The target is a bacterial DNA-binding transcriptional regulator of the IclR family.

Target sequence: MASAERASGLRDTVPVGAILPMTAGSAAQVLLAWEPPEAVMPLLPRCKFTGKTLAEVRRRGWAQSVAERELGVASVSAPIRDRTGRVIASISVSGPIERLGKRPGDRHAMAVVRAGQRLSGL

Starting binder sequence: MRIGILRFPLPFTYRSPRTGRIVARIVFIDYTFPKENEREVRRKFRRNFPWVQRDRRAHMARAAVAAE

Structure prediction before any mutation:
Amino acid sequence: MASAERASGLRDTVPVGAILPMTAGSAAQVLLAWEPPEAVMPLLPRCKFTGKTLAEVRRRGWAQSVAERELGVASVSAPIRDRTGRVIASISVSGPIERLGKRPGDRHAMAVVRAGQRLSGL
Amino acid sequence: MRIGILRFPLPFTYRSPRTGRIVARIVFIDYTFPKENEREVRRKFRRNFPWVQRDRRAHMARAAVAAE
Repeated sequence: MASAERASGLRDTVPVGAILPMTAGSAAQVLLAWEPPEAVMPLLPRCKFTGKTLAEVRRRGWAQSVAERELGVASVSAPIRDRTGRVIASISVSGPIERLGKRPGDRHAMAVVRAGQRLSGL
Repeated sequence: MRIGILRFPLPFTYRSPRTGRIVARIVFIDYTFPKENEREVRRKFRRNFPWVQRDRRAHMARAAVAAE
């Protein structure tokens, strides 16, 4: 039943095409930045960002991305954590580069970080 | 890793302080998470949904002014 993508078996698989691989975008950067190196290193060759990018995200506490997933789109992301401090999700703001800028974090990072911190509390 | 996303489109308008004209914009607020965390993320979202709505509007208003 599940031998070919267009075969009958794939009707039971929800197309998780809206579920993105963790290789591009500011949300992916946030979700990977605090993961152990052994989990991240194998993914980096396929990523649109680098280990240096992830180090910057760890240092400043937020991520930004321009045209990594879609041409013309910019985004800013920040972590949402559980009570132990583990990153469990990302909150992002995304939209056209013309409106968010080529470095959207310069204007929006603090608001997105604060939103993530409030969602992390409690 | 499999990832889940909750996406919320946020249309908003503001008056440009420079030109006085009404500007309309659409941005997205997304919550992205490993699928293994979905239950916890949805619980945090439900518990904080009214706060998220208030903070989203405040965030977008500040972002809109800064973008001008």

Every structure and binding effect described here is computed, and none has been measured.

## Position 30

The first mutation is aspartate 30 to tryptophan, in the binder's second strand. In the starting design, our initial reference, this aspartate pairs backbone to backbone with target Ser92. Does the mutation damage predicted binding?

It does; binding suffers, and the variant has no reliable pose. Tryptophan could make the same backbone bond, so its bulk or the loss of the small polar side chain is probably responsible.

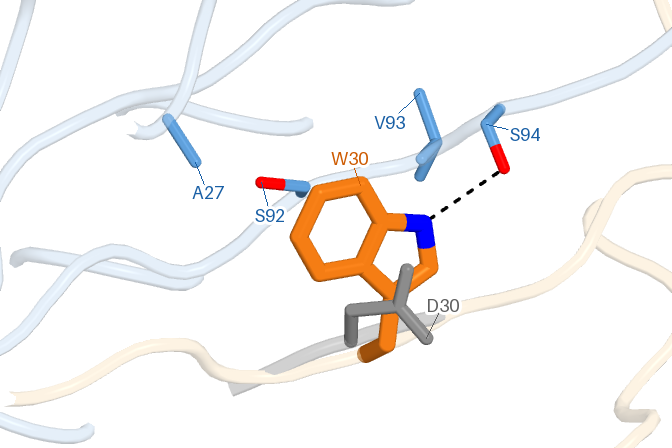
Aspartate 30 (gray) to tryptophan (orange), with target Ala27, Ser92, Val93 and Ser94 in blue. In every panel, a dashed line is a polar contact in that particular model; the discussion ignores those that don't recur across predictions.

## Positions 34 and 66

This variant combines proline 34 to valine with alanine 66 to methionine. The second-strand proline rests on target Leu31, while the alanine, in the binder's helix, grazes target Arg107. Is predicted affinity enhanced over the reference?

No, it is greatly diminished, with no dependable pose. Proline's rigid ring may shape the strand's end, but the two effects cannot be separated.

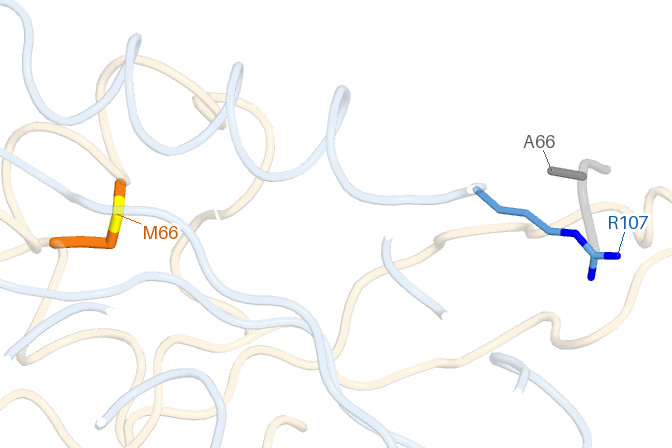
Alanine 66 to methionine, beside target Arg107.

## Positions 27 and 30

In the second strand, binder Val27 packs against target Val93, and binder Asp30 pairs with target Ser92. If valine 27 to alanine and aspartate 30 to phenylalanine were the only changes, would predicted binding remain the same?

No, it would decrease, and the binder's placement becomes uncertain. Both aromatic replacements at position 30 accompany a loss, suggesting that large rings fit poorly there.

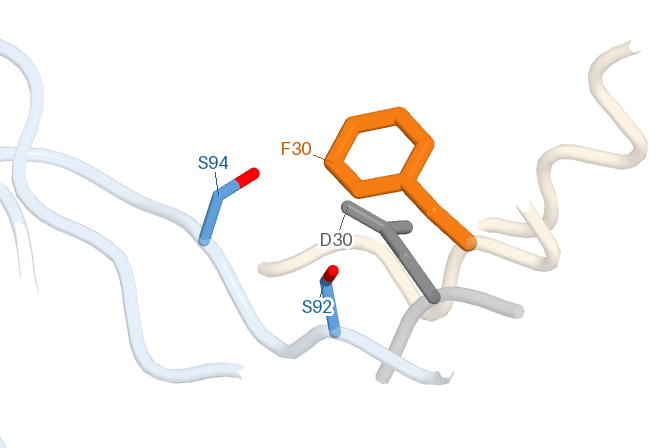
Aspartate 30 to phenylalanine, with target Ser92 and Ser94.

## Position 7

Binder Arg7, in the first strand, only brushes target Ser94. Does arginine 7 to lysine favour binding or disfavour it?

It disfavours predicted binding, leaving no convincing pose. Lysine keeps the charge, so arginine's reach or broader hydrogen-bonding group may matter, though such a faint contact explains little.

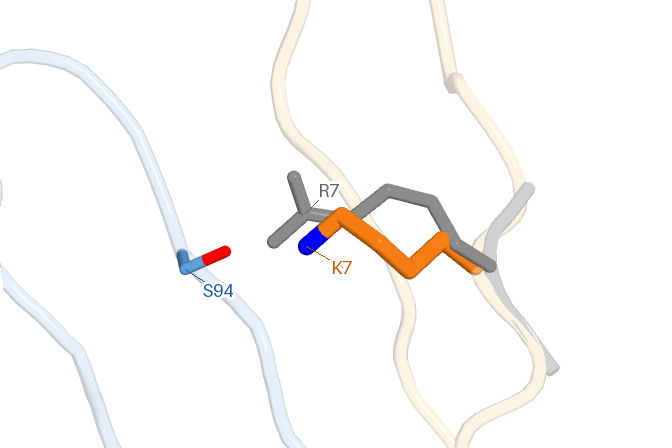
Arginine 7 to lysine, beside target Ser94.

## Position 33

Binder Phe33, in the second strand, lies against target Ala89. Does phenylalanine 33 to alanine damage binding?

It does; predicted binding suffers badly, and no clear pose emerges. A methyl group probably cannot fill the space that the ring occupies over the target's small alanine.

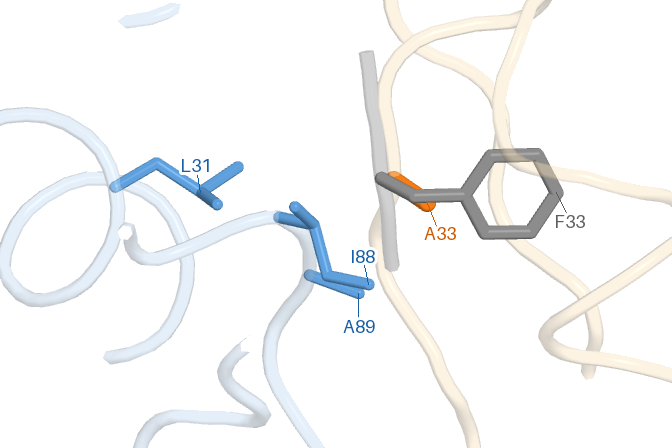
Phenylalanine 33 to alanine, with target Leu31, Ile88 and Ala89.

## Position 31

Binder Tyr31 projects from the second strand onto target Ile80, Ile91 and Leu119. Does the tyrosine 31 to isoleucine variant show enhanced affinity?

Yes, predicted affinity is enhanced, and this becomes the reference. Isoleucine keeps the contacts with target Ile80 and Ile91, a greasy patch that plausibly prefers a compact, strand-favouring side chain without a hydroxyl. The pose also shifts: binder Arg25 meets target Pro96, while binder Trp51 leaves target Arg118 and Leu119.

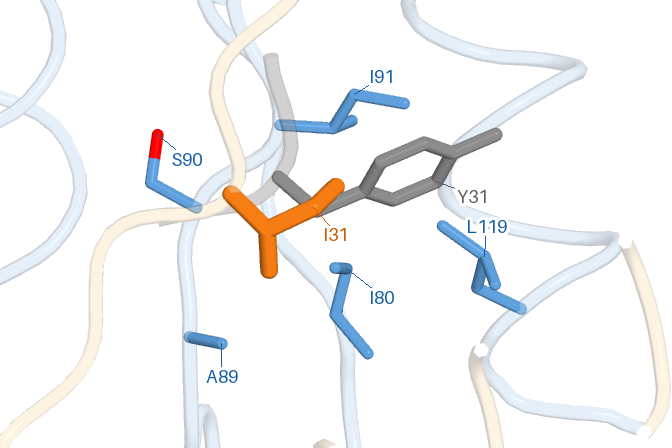
Tyrosine 31 to isoleucine, with target Ile80, Ile91 and Leu119.

## Position 51

Trp51, in the binder's helix, now has no lasting contact with the target. If tryptophan 51 to alanine were the only difference, would binding remain the same?

No, it is predicted to increase, and the mutation is carried forward. Alanine merely grazes target Arg118, but binder Asn48 gains a hydrogen bond to the backbone of target Leu119, and binder Val52 meets target Ala115. Removing the bulky ring seems to let the two helices settle together.

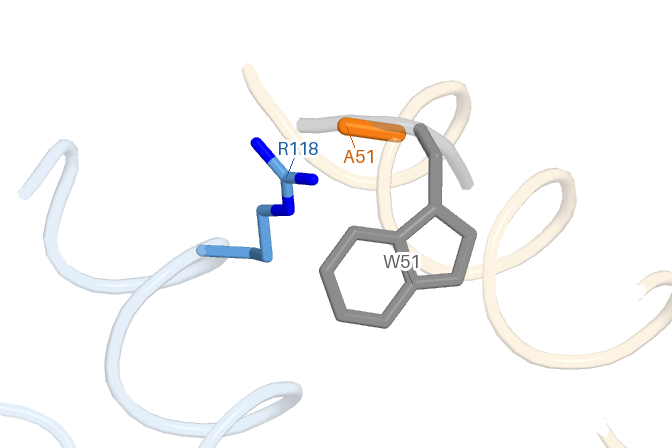
Tryptophan 51 to alanine, beside target Arg118.

## Positions 5 and 41

The binder's first-strand Ile5 touches target Leu20, and its helical Val41 touches target Ile88 and Ala89. Do isoleucine 5 to tyrosine and valine 41 to tryptophan favour binding or disfavour it?

They strongly disfavour predicted binding, and the binder cannot be placed reliably. Tryptophan may overcrowd a valine-sized space, although the tyrosine could also contribute.

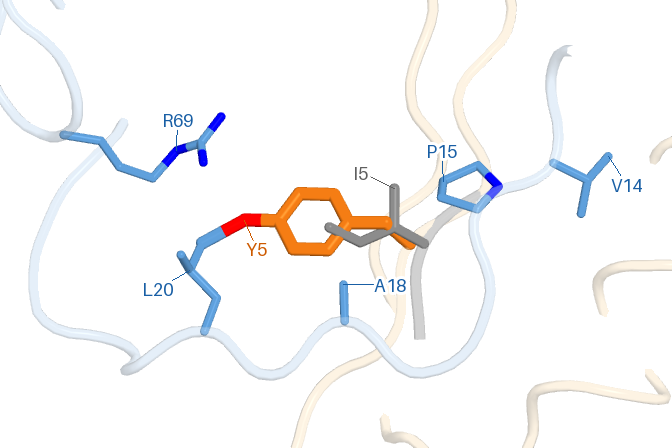
Isoleucine 5 to tyrosine, with target Val14, Leu20 and Arg69.

## Positions 5 and 31

Isoleucine 5 to asparagine and isoleucine 31 to serine make two strand positions polar. The first isoleucine contacts target Leu20, the second target Ile80 and Ile91. Does the pair damage binding?

It does; predicted binding falls steeply, without a trustworthy pose. Serine probably leaves the hydrophobic patch poorly covered, though its effect is not isolated.

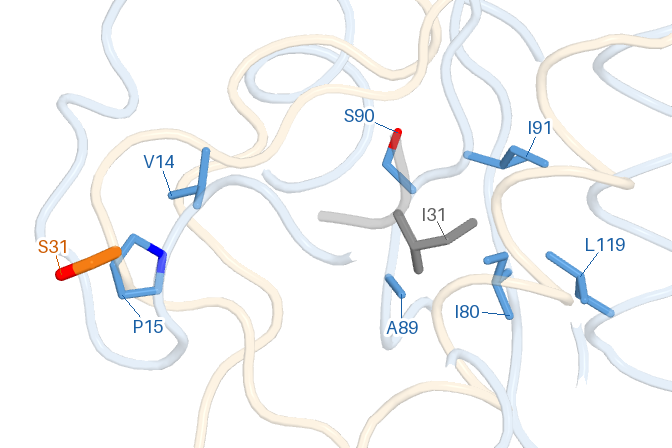
Isoleucine 31 to serine, with target Ile80, Ile91 and Leu119.

## Positions 44 and 51

On the binder's helix, Lys44 lies along target Ile88, Leu119 and Ser120, hydrogen bonding to the serine's backbone, while binder Ala51 skims target Arg118. Do lysine 44 to asparagine and alanine 51 to leucine enhance affinity?

No, predicted affinity is diminished. Binder Asn44 touches target Leu119 and bonds to its backbone, binder Leu51 meets target Arg118, and binder His59 gains target His108 and Ala111. However, binder Asn48 loses target Leu119, and binder Pro34 loses target Leu31. The losses apparently outweigh the gains.

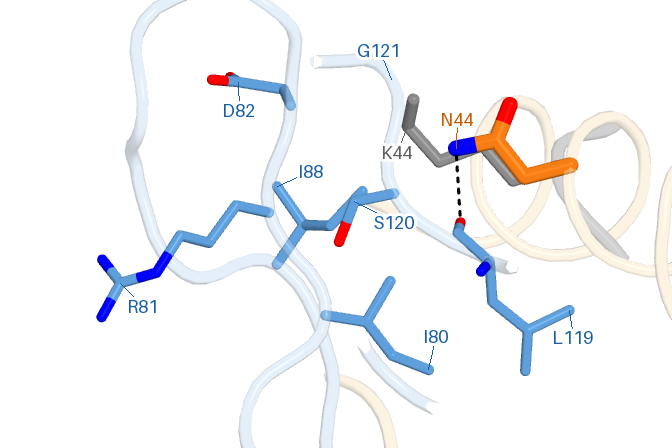
Lysine 44 to asparagine, with target Ile88, Leu119 and Ser120.

## Position 33 again

Binder Phe33 still covers target Ala89. If phenylalanine 33 to arginine were the only change, would binding remain the same?

No, it is predicted to decrease sharply, with no credible pose. Since neither small alanine nor long, charged arginine serves, this position appears to need hydrophobic bulk.

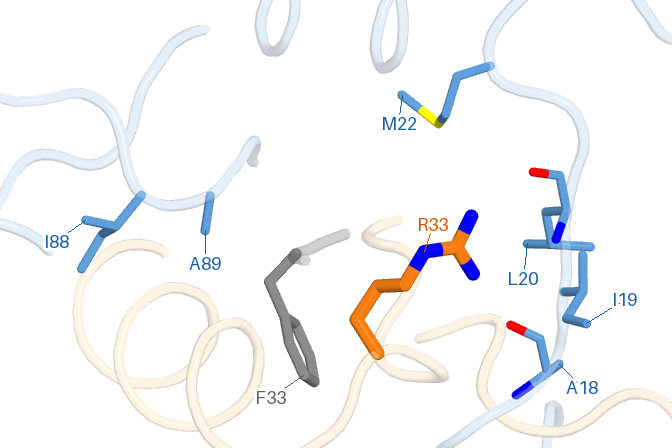
Phenylalanine 33 to arginine, with target Met22, Ile88 and Ala89.

## Position 12

Binder Phe12, in the first strand, leans on target Arg99. Does phenylalanine 12 to tyrosine favour predicted binding or disfavour it?

Neither, it seems, so the reference stands. Tyrosine keeps the contact, presumably because it offers the same flat ring. Binder Lys44 stops packing against target Ser120 at no evident cost.

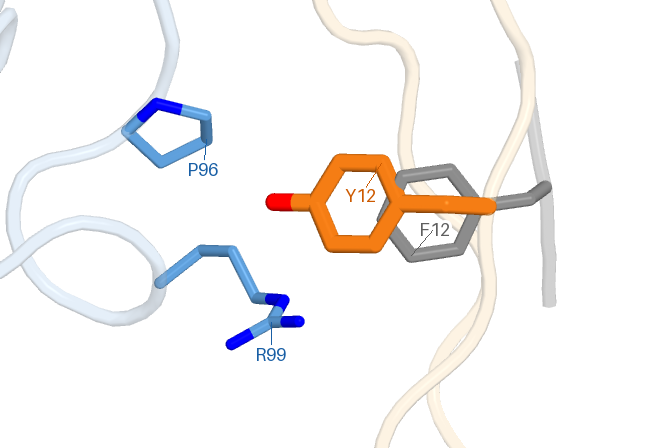
Phenylalanine 12 to tyrosine, with target Pro96 and Arg99.

## Positions 26 and 56

The binder's second-strand Ile26 lightly touches target Ser94, Gly95 and Pro96, while its helical Arg56 has no consistent target partner. Do isoleucine 26 to valine and arginine 56 to leucine damage binding?

They don't; predicted binding improves greatly, and both enter the reference. Binder Leu56 nestles against target Val93, Ala111 and Ala115. The backbone of binder Val26 hydrogen bonds to target Arg99, and binder Val27 gains packing with target Val93 and Arg99.

In exchange, binder Ile3, Phe12 and Arg25 lose contacts with target Ala18, Arg99 and Pro96 respectively, and binder Arg25 nears the like charge of target Arg99. Burying leucine between the target's strand and helix is a plausible source of the gain, but neither mutation is tested alone.

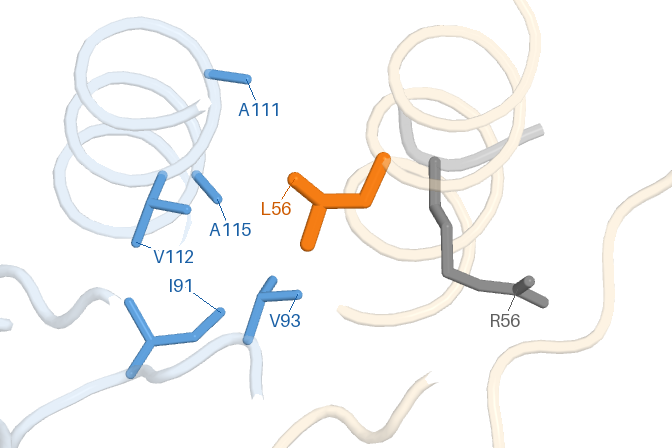
Arginine 56 to leucine, with target Val93, Ala111 and Ala115.

## Positions 5 and 48

Binder Ile5 now rests on target Val14. Binder Asn48, in the helix, touches target Arg118 and Leu119 and bonds to the arginine's backbone. Do isoleucine 5 to glutamate and asparagine 48 to tyrosine enhance affinity?

No, predicted affinity is comparable, and neither is kept. Glutamate forms a salt bridge with target Arg69, and tyrosine lies against target Arg118, Leu119 and Gly121, while binder Met60 loses target Leu100. The new interactions may simply balance the old.

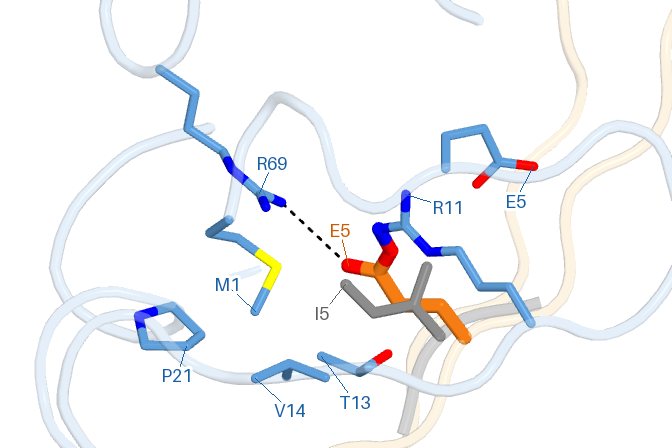
Isoleucine 5 to glutamate, with target Val14 and Arg69.

## Positions 6 and 27

The binder's first-strand Leu6 brushes target Leu10, and its Val27 sits among target Val93, Arg99 and Leu100. With only leucine 6 to valine and valine 27 to alanine, would binding remain the same?

Yes, it is predicted to stay about level, and the reference is unchanged. Binder Val6 makes no lasting contact, and binder Ala27 just reaches target Val93 and Ser94. The pose shifts, costing hydrogen bonds from binder Val26, Asp30 and His59. New packing of binder Met60 and Ala63 against target Val93 and Arg107, respectively, may compensate.

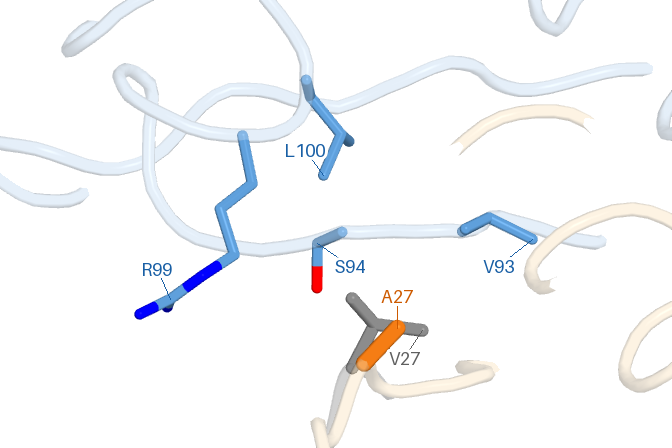
Valine 27 to alanine, with target Val93, Ser94, Arg99 and Leu100.

## Positions 6 and 49

Binder Leu6 grazes target Leu10, and Phe49, in the binder's helix, grazes target Leu119. Do leucine 6 to phenylalanine and phenylalanine 49 to methionine favour predicted binding or disfavour it?

Neither, apparently, and the pair is set aside. Binder Phe6 finds no steady partner. The flexible methionine packs against target Leu119, a gain perhaps offset by binder Val41 leaving target Ile88 and Ala89.

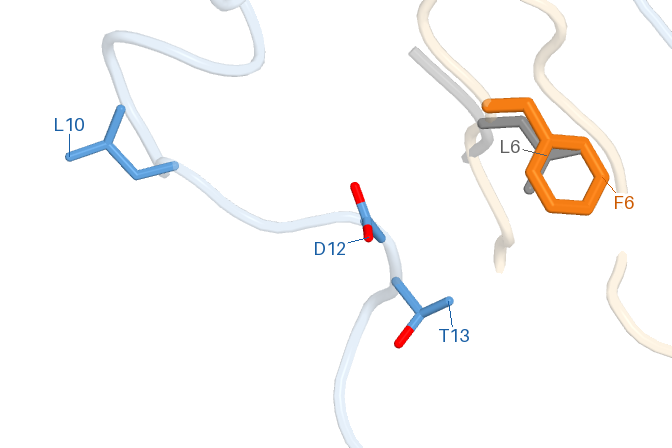
Leucine 6 to phenylalanine, with target Leu10, Asp12 and Thr13.

## Position 40

Glu40, in the binder's helix, touches target Ile88 and lies near the like charge of target Asp82. Does glutamate 40 to leucine damage binding?

It doesn't; predicted binding is stable, and the reference stays. Leucine keeps the Ile88 contact and removes the repulsion, but binder Val41 again loses target Ile88 and Ala89. These effects may cancel, or both may be minor.

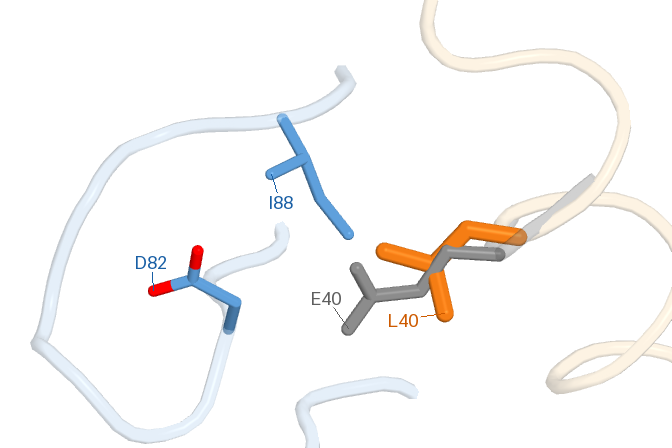
Glutamate 40 to leucine, with target Asp82 and Ile88.

## Positions 6 and 56

Binder Leu6 skims target Leu10, while binder Leu56 contacts target Val93, Ala111 and Ala115. Do leucine 6 to aspartate and leucine 56 to isoleucine enhance affinity?

No, predicted affinity is comparable, so neither is retained. Aspartate makes no steady contact. Isoleucine keeps target Val93 and Ala115, and binder Phe12 regains target Arg99. Position 56 seems to accept either branched hydrophobic residue, and position 6 appears permissive.

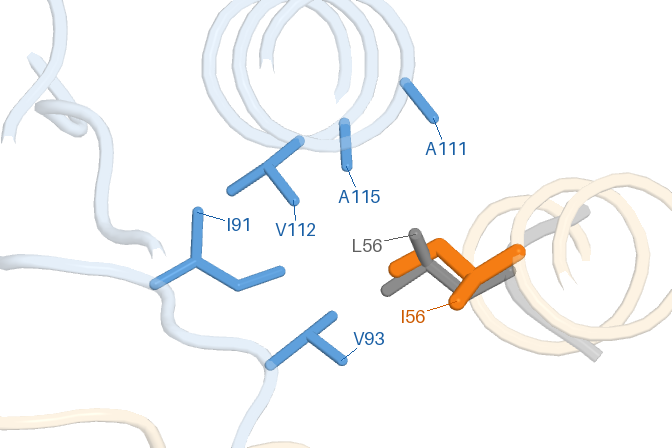
Leucine 56 to isoleucine, with target Val93, Ala111 and Ala115.

## What the predictions favour

The best design overall carries isoleucine 26 to valine, tyrosine 31 to isoleucine, tryptophan 51 to alanine and arginine 56 to leucine, and is predicted to bind far better than the start.

Its sequence: MRIGILRFPLPFTYRSPRTGRIVARVVFIDITFPKENEREVRRKFRRNFPAVQRDLRAHMARAAVAAE

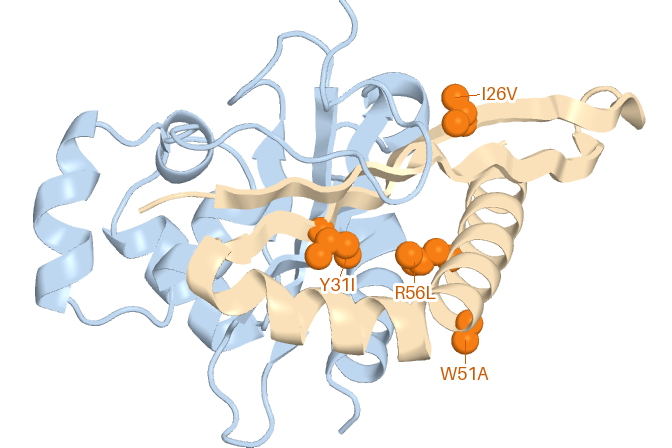
The whole complex, with the target pale blue, the binder pale orange and the side chains changed from the start as orange spheres.

The predictions favour a binder strand whose positions 28, 30 and 32 pair with the backbone of target Ser94, Ser92 and Ser90. Along it, they favour compact, hydrophobic isoleucine at 31 against target Ile80 and Ile91, phenylalanine at 33 over target Ala89, and probably proline at 34. Binder Asp30 and Arg7, both hydrogen bonded to target Ser94 in the final model, are worth keeping.

On the binder's helix, the predictions favour a small residue at 51. Paired mutations also point, less firmly, to leucine or isoleucine at 56, lysine at 44 and a modest side chain at 41. Positions 6, 12 and 40 appear to offer some freedom. The changes to avoid are aromatic rings at 30, tiny or charged residues at 33 and, probably, polar residues at 31 or bulk that crowds the helix.